How does a binder grip a helical surface that mixes exposed hydrocarbon, small serines and charges of both signs? Covering the greasy patches pays, but polar groups stripped of water need new partners. That is the problem posed by this site on a Sey1/RHD3-like three-helix bundle domain-containing protein from flowering plants.

Target sequence: MSPCWGIFEQKLRMVLRKHLTRLLKEEKGLLLLHMIVLKSADATIEQASWNPSKVRDKLRRDIDTHVASVRAAKLSELTTLYEGRLTKALSEPVEALLDAASDDTWPAIRELLRRETKYAISGFSSALSAFNLDEADVDKMLIKLEEYARSVVESKAREEAGRVLIRMKDR

Starting nanobody sequence: QVQLVESGGGLVQAGGSLRLSCAASGFTVSDFRMAWYRQAPGKEREWVAAIYPDGGVTKYADSVKGRFTISRDNAKNTVYLQMNSLKPEDTAVYYCYVLILSGYWGQGTQVTVSA

Predicted structure:
């Protein structure tokens, strides 16, 4: 069961907004910001830049950036999880089918790939539903996972072809 | 084989309603993300709505939120798009879409909204 990233994002934003509000309204936060603006001895980074609205807007942007970074990291973890599941589900069975080398080998490989890709796409799609993603990006991620599944099978077929050629040379 | 057949399009006046259907065969609609896209003349195909497997979470493009509802009937293996409060800018060919091993599109159904 995949966690609901929409709820996680909402909770993270709520915690950060609470801290932002507290910092902006506390006397120490205002004094610190005032001191930063005035701190340069003879140099001013932004001479008249102290403005509660501008500070609030910058902090909001920093929160948004951090939330986006956390979301991106969690999406990467999820992608790696589903790719790993595909590798596990395909690698050994494809190797076994290639080693058997029967008339049924390639039909069996195609059915295995079809089935495992179907399960992975369905599961990954469901897990992605919790994220605040552009739906065009969801489509791209699903397509890439399908391509990954195919690449696992292709890699195994290439490895077997290489082993056969090596055996023929070792007479 | 995977097949998607849209129906329910037609001519309707602004403010009217239509319900589109996407009858699917070759797979179970509740197992996959099903989506509606649309393409107006001279424009790129754009995403409209999606319904997800497990729990049936739905998502909508901002331009249709509150007016369109995507749903599915698992017994009929069919996905629907209920379109209410239609506007002339909703005029397009509407396509049903699913990704399984490949992306599959229906043939499309024309929706025309007159002023």
């Amino acid at each position: 069961m995949s966690p609901c990233w929409g709820i996680f994002e909402q909770k993270l934003r709520m915690v950060l907004r609470k801290h932002l509000t507290r910092l902006l309204k506390e006397e120490k936060g205002l004094l610190l910001l005032h001191m930063i603006v005035l701190k340069s001895a003879d140099a001013t980074i932004e001479q008249a830049s102290w403005n509660p609205s501008k500070v609030r807007d910058k902090l909001r942007r920093d929160i948004d950036t951090h939330v986006a970074s956390v979301r991106a990291a969690k999406l990467s973890e999820l992608t790696t999880l589903y790719e790993g599941r595909l590798t596990k589900a395909l690698s050994e069975p494809v190797e076994a089918l290639l080693d058997a080398a029967s008339d049924d080998t390639w039909p069996a490989i195609r059915e295995l790939l079809r089935r495992e890709t179907k399960y992975a796409i369905s599961g990954f799609s469901s897990a992605l539903s919790a994220f605040n993603l552009d739906e065009a990006d969801v489509d791209k991620m699903l397509i890439k996972l399908e391509e990954y599944a195919r690449s696992v099978v292709e890699s195994k077929a290439r490895e077997e072809a290489g082993r056969v050629l090596i055996r023929m040379k070792d007479r | 084989q995977v097949q998607l057949v849209e129906s329910g399009g037609g001519l309707v006046q602004a403010g009217g309603s239509l319900r589109l259907s996407c009858a699917a065969s070759g797979f179970t609609v509740s197992d996959f993300r099903m989506a509606w896209y649309r393409q107006a003349p001279g424009k790129e195909r754009e995403w409209v709505a999606a319904i997800y497997p497990d729990g049936g979470v739905t998502k909508y493009a901002d331009s249709v939120k509150g007016r369109f509802t995507i749903s599915r009937d698992n017994a009929k293996n069919t996905v629907y798009l209920q379109m209410n409060s239609l506007k002339p800018e909703d005029t397009a060919v509407y396509y049903c879409y699913v990704l399984i091993l490949s992306g599959y599109w229906g043939q499309g159904t024309q929706v025309t909204v007159s002023a």

Nothing here is measured; every structure and outcome is a prediction. Residues are numbered sequentially along each chain, not by an antibody scheme. Each trial edits the nanobody and is compared with the template, the best design so far.

Q: Is binding gained or reduced with glutamine in place of Asp31 and phenylalanine in place of Tyr52? Asp31 makes a backbone hydrogen bond to target Ser122; Tyr52 lies against target Ser125, Ser129 and Glu135, hydrogen-bonding to the last.

A: Greatly reduced, the prediction says, and no reliable pose emerges. Losing tyrosine's hydroxyl may matter, but the edits cannot be separated.

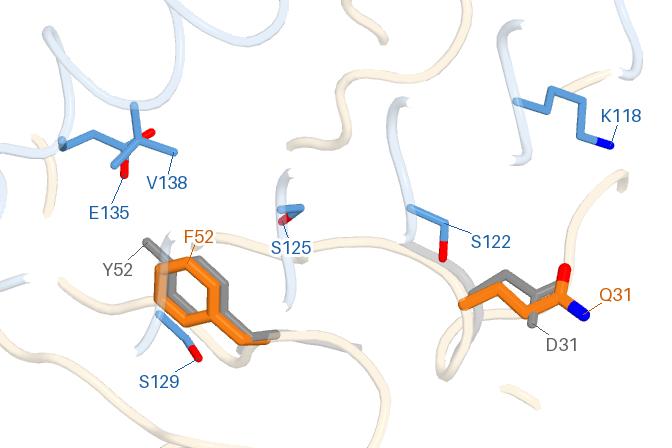
Phenylalanine 52 and glutamine 31 with target Ser122, Ser125, Ser129 and Glu135; old side chains are gray, new ones orange and target residues blue. The close-ups each come from a single predicted structure, whose polar contacts are dashed; the text goes by what most predictions agree on, which may be fewer bonds.

Q: If the binder carried leucine in place of Tyr52 and methionine in place of Leu99, would it bind more strongly? Tyr52 has its bond to target Glu135, while Leu99, in CDR3, touches target Leu142 and Ile143.

A: No, predicted binding weakens sharply, leaving the pose uncertain. Leucine lacks both ring and hydroxyl, though the flexible methionine could also contribute.

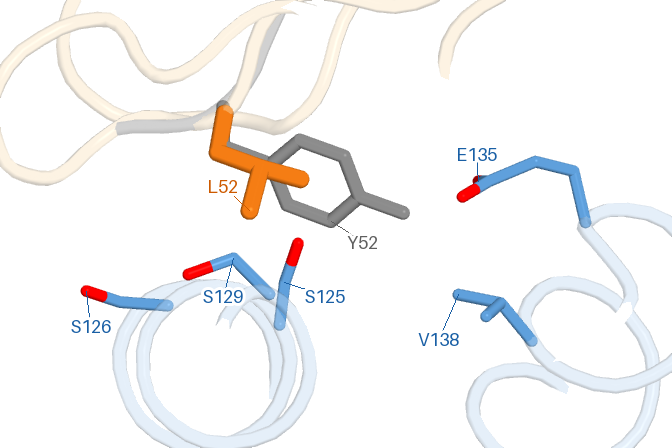
Leucine 52, overlaid on the template's pose, with target Ser125, Ser129 and Glu135.

Q: Evaluate valine alone in place of Leu99, beside target Leu142 and Ile143: better binder, worse or equivalent?

A: A much worse predicted binder, without a trustworthy pose. In this template, the shorter side chain may give too little hydrophobic contact.

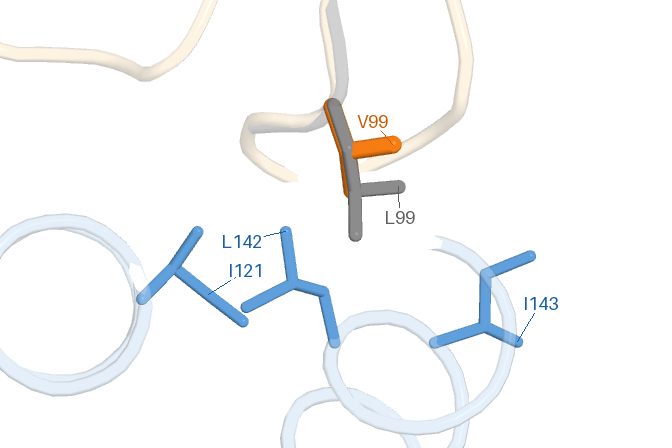
Valine 99, overlaid on the template's pose, with target Ile121, Leu142 and Ile143.

Q: Is binding gained or reduced with isoleucine in place of Arg33 and serine in place of Leu101? Arg33 forms salt bridges with target Glu135 and Asp139 and touches Val138; Leu101 meets target Arg114 and Thr117.

A: Predicted binding is heavily reduced, and the pose is unresolved. Isoleucine cannot pair with acids, a plausible cost, but serine also removes packing surface.

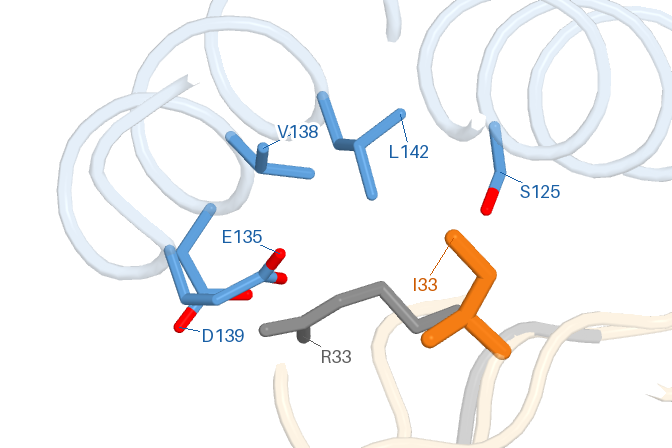
Isoleucine 33, overlaid on the template's pose, with target Glu135, Val138 and Asp139.

Q: Would histidine in place of Pro53 and threonine in place of Asp54 strengthen binding? In CDR2, Pro53 rests on target Ser125 and Ser126, and Asp54 only grazes Ser126.

A: No, it is predicted to weaken. Histidine keeps proline's contacts and adds hydrogen bonds to target Ser122, while threonine bonds to Ser126. These gains do not explain the decline; perhaps the loop misses proline's rigidity.

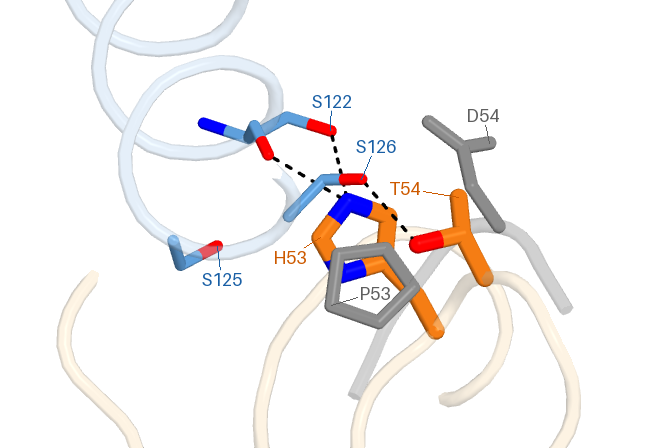
Histidine 53 and threonine 54 with target Ser122, Ser125 and Ser126.

Q: Evaluate leucine in place of Pro53 and asparagine in place of Lys59: better, worse or equivalent? Pro53 covers target serines; Lys59 bonds to the target backbone at Ser129 and Phe131 and pairs with Glu135.

A: Far worse in the prediction, with no dependable pose. Asparagine lacks lysine's reach and charge, and leucine lacks proline's constraint; either could be responsible.

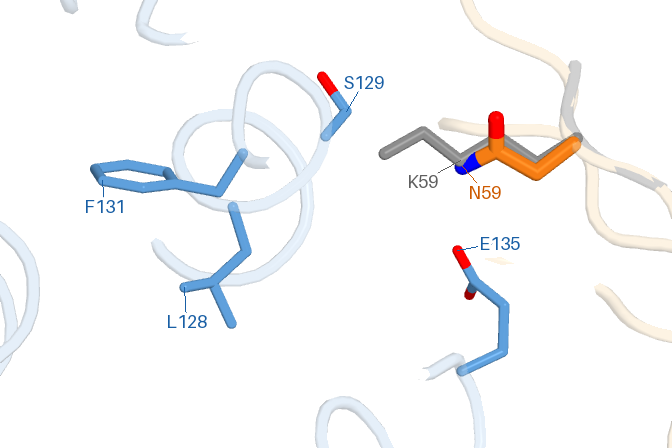
Asparagine 59, overlaid on the template's pose, with target Ser129, Phe131 and Glu135.

Q: Is binding gained or reduced with threonine in place of both Asp31 and Leu101? Asp31 has its backbone bond to target Ser122, and Leu101 leans on target Arg114 and Thr117.

A: Gained, as predicted, so this becomes the template. Both threonines keep those contacts, and binder Ile100 now meets target Lys118. Compact side chains may let the loops settle closer, though neither edit can be credited alone.

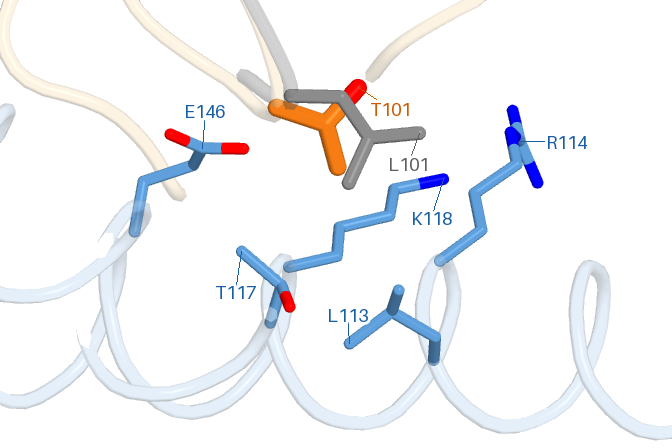
Threonine 101 with target Arg114, Thr117 and Lys118.

Q: Would tyrosine in place of Ile100, which rests against target Lys118, strengthen binding?

A: No, the modelled binding weakens greatly. Tyrosine still touches Lys118 and adds a hydrogen bond to target Arg114, so the contacts leave the loss unexplained. The ring may fit this loop poorly.

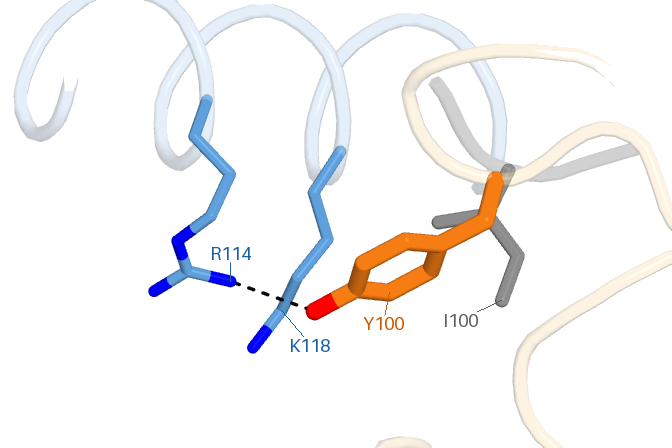
Tyrosine 100 with target Arg114 and Lys118.

Q: Evaluate arginine in place of Gly103, a CDR3 residue with no lasting target contact: better, worse or equivalent?

A: A better predicted binder, and the new template. Arginine forms a salt bridge with target Asp139 and lies against Ile143. Its charged tip and hydrocarbon stem probably suit this meeting of acidic and greasy surface.

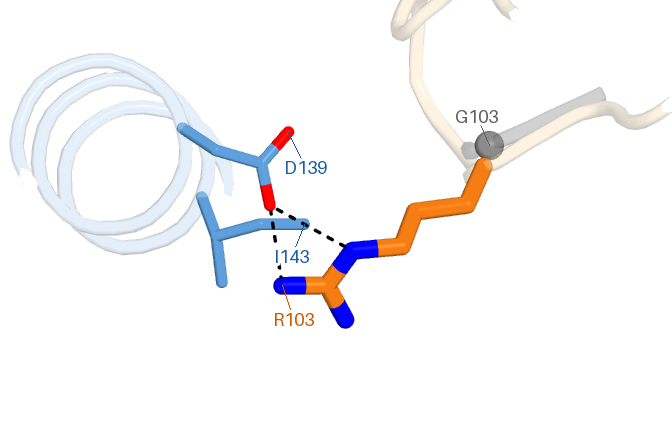
Arginine 103 with target Asp139 and Ile143.

Q: Is binding gained or reduced with leucine in place of Thr31 and lysine in place of Thr101? Thr31 makes the backbone bond to target Ser122; Thr101 touches target Thr117.

A: Strongly reduced in the prediction. Leucine keeps the bond, but lysine leaves Thr117 and only brushes target Glu146 and Arg150. Lost packing and the target's nearby positive charges may hurt, though leucine could share the blame.

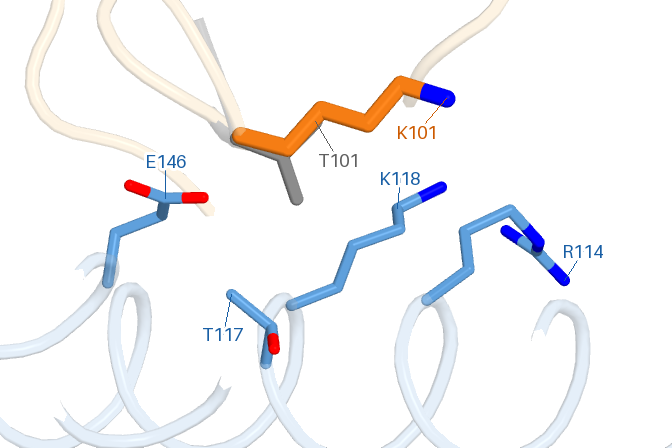
Lysine 101 with target Arg114, Thr117, Lys118 and Glu146.

Q: Would valine in place of Leu99, still beside target Leu142 and Ile143, strengthen binding in the present template?

A: No, predicted binding stays about the same, and leucine is retained. Valine keeps both contacts, and binder Lys59 regains its salt bridge with target Glu135. This edit was costly earlier; the changes adopted since may steady CDR3 enough to tolerate it.

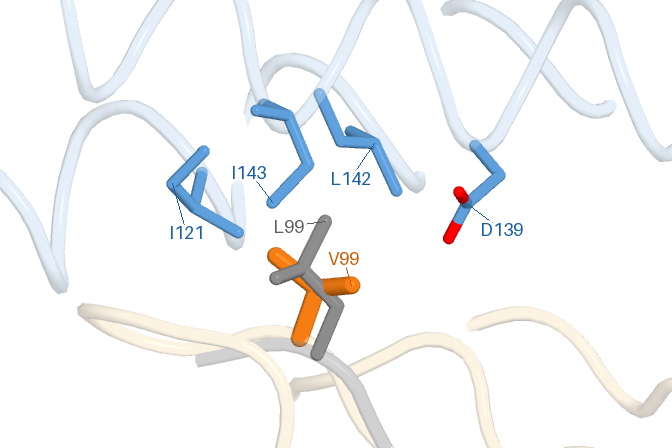
Valine 99 with target Ile121, Leu142 and Ile143.

Q: Evaluate asparagine in place of Asp54, which just skims target Ser126: better, worse or equivalent?

A: Roughly equivalent, as computed, so the template stands. Asparagine hydrogen-bonds to Ser126, and binder Tyr52 reaches target Val138. A bond at this edge probably gains little over one to water.

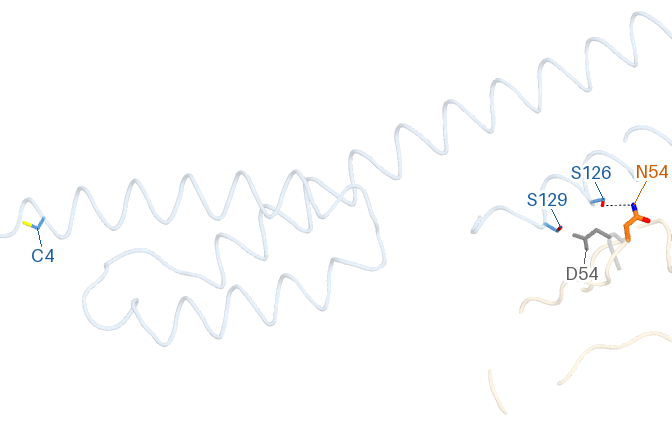
Asparagine 54 with target Ser126 and Ser129.

Q: Is binding gained or reduced with lysine in place of Tyr97 and tryptophan in place of Leu99? Tyr97 lies against and hydrogen-bonds to target Asp139; Leu99 covers target Leu142 and Ile143.

A: Predicted binding is much reduced. Lysine pairs with target Glu135 and Asp139, and tryptophan additionally reaches Ile121. However, binder Phe32, Tyr52 and Arg103 lose packing against Ile121, Glu135 and Ile143 respectively, suggesting that the pair displaces useful neighbours.

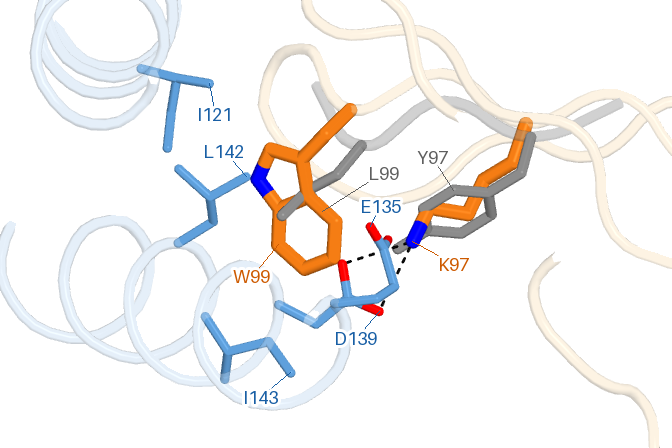
Tryptophan 99 and lysine 97 with target Ile121, Glu135, Asp139, Leu142 and Ile143.

Q: Would tryptophan in place of Tyr97, a hydrogen-bond partner of target Asp139, strengthen binding?

A: No, a large weakening is predicted. Tryptophan touches Asp139 without bonding to it, and binder Arg103 loses its salt bridge there, although binder Arg33 and Tyr37 pick up bonds to that acid. Tyrosine's size and hydroxyl apparently suit this network better.

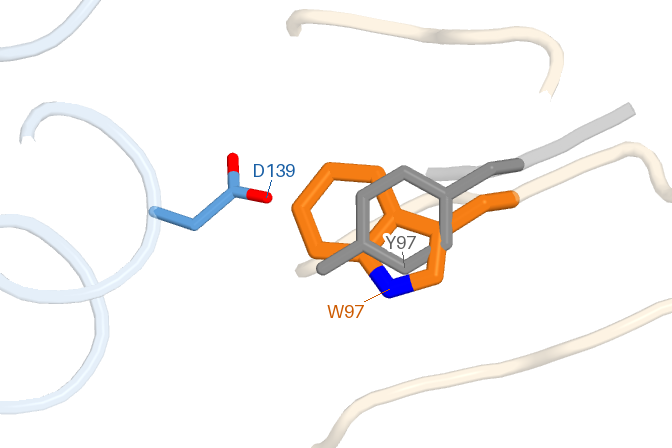
Tryptophan 97 with target Asp139.

Q: Evaluate tyrosine in place of Phe32 and arginine in place of Lys59: better, worse or equivalent? Phe32 nestles against target Lys118, Ile121 and Ser122; Lys59 bonds to the target backbone at Ser129 and Phe131.

A: A far worse predicted binder, with no credible pose. Both edits look conservative, but either the added hydroxyl or arginine's broader tip might not fit.

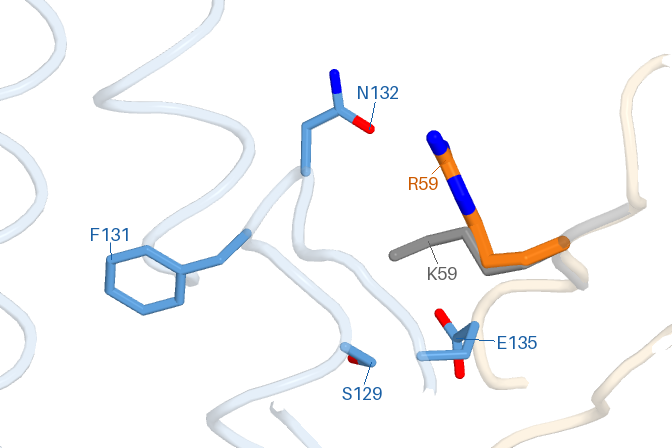
Arginine 59, overlaid on the template's pose, with target Ser129, Phe131 and Glu135.

Q: Is binding gained or reduced with histidine in place of Tyr52 and alanine in place of Pro53? Tyr52 touches target Ser129 and bonds to Glu135; Pro53 covers target Ser125 and Ser126.

A: Steeply reduced, by prediction, and the pose is in doubt. Histidine may fall short of Glu135, or alanine may loosen the loop.

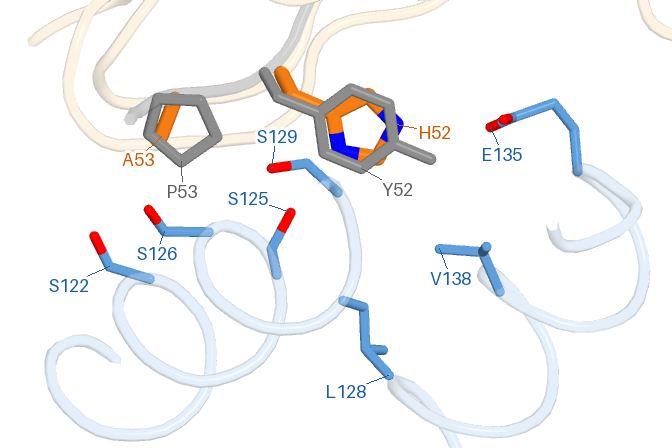
Histidine 52 and alanine 53 with target Ser125, Ser126, Ser129 and Glu135.

The best design overall carries threonine in place of Asp31 and Leu101, and arginine in place of Gly103. It is predicted to bind far better than the start, with a confidently modelled interface.

Final sequence: QVQLVESGGGLVQAGGSLRLSCAASGFTVSTFRMAWYRQAPGKEREWVAAIYPDGGVTKYADSVKGRFTISRDNAKNTVYLQMNSLKPEDTAVYYCYVLITSRYWGQGTQVTVSA

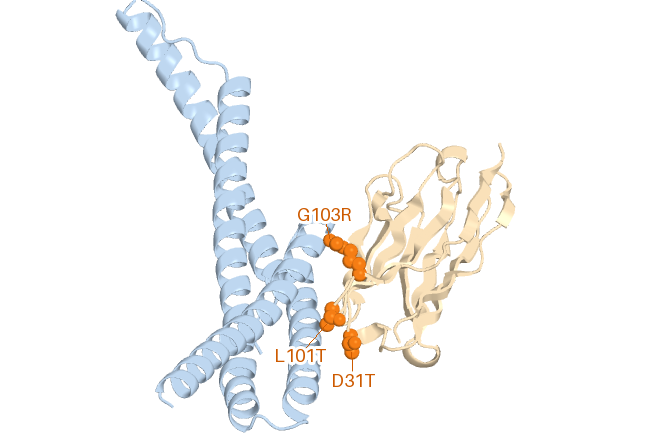
The final complex, with the target pale blue, the binder pale orange and side chains that differ from the start as orange spheres.

What does this target want? At its acids, the predictions favor positive charge and hydrogen-bond donors: binder Arg33 and Tyr52 at Glu135, and Tyr97 and Arg103 at Asp139. They favor Phe32 against target Ile121, a modest aliphatic residue at binder position 99 against Leu142 and Ile143, Ile100 against Lys118, and threonines at binder positions 31 and 101, adopted as a pair. Along the target's serines and adjoining loop, they favor keeping Pro53 and Lys59, though these, like Phe32, Arg33 and Tyr52, are only ever replaced alongside another edit.

The predictions discourage larger aromatics at binder positions 97 and 100 and, less certainly, tryptophan at 99 or lysine at 97 or 101. They also warn against chasing extra hydrogen bonds, which repeatedly appear here without any gain in predicted binding.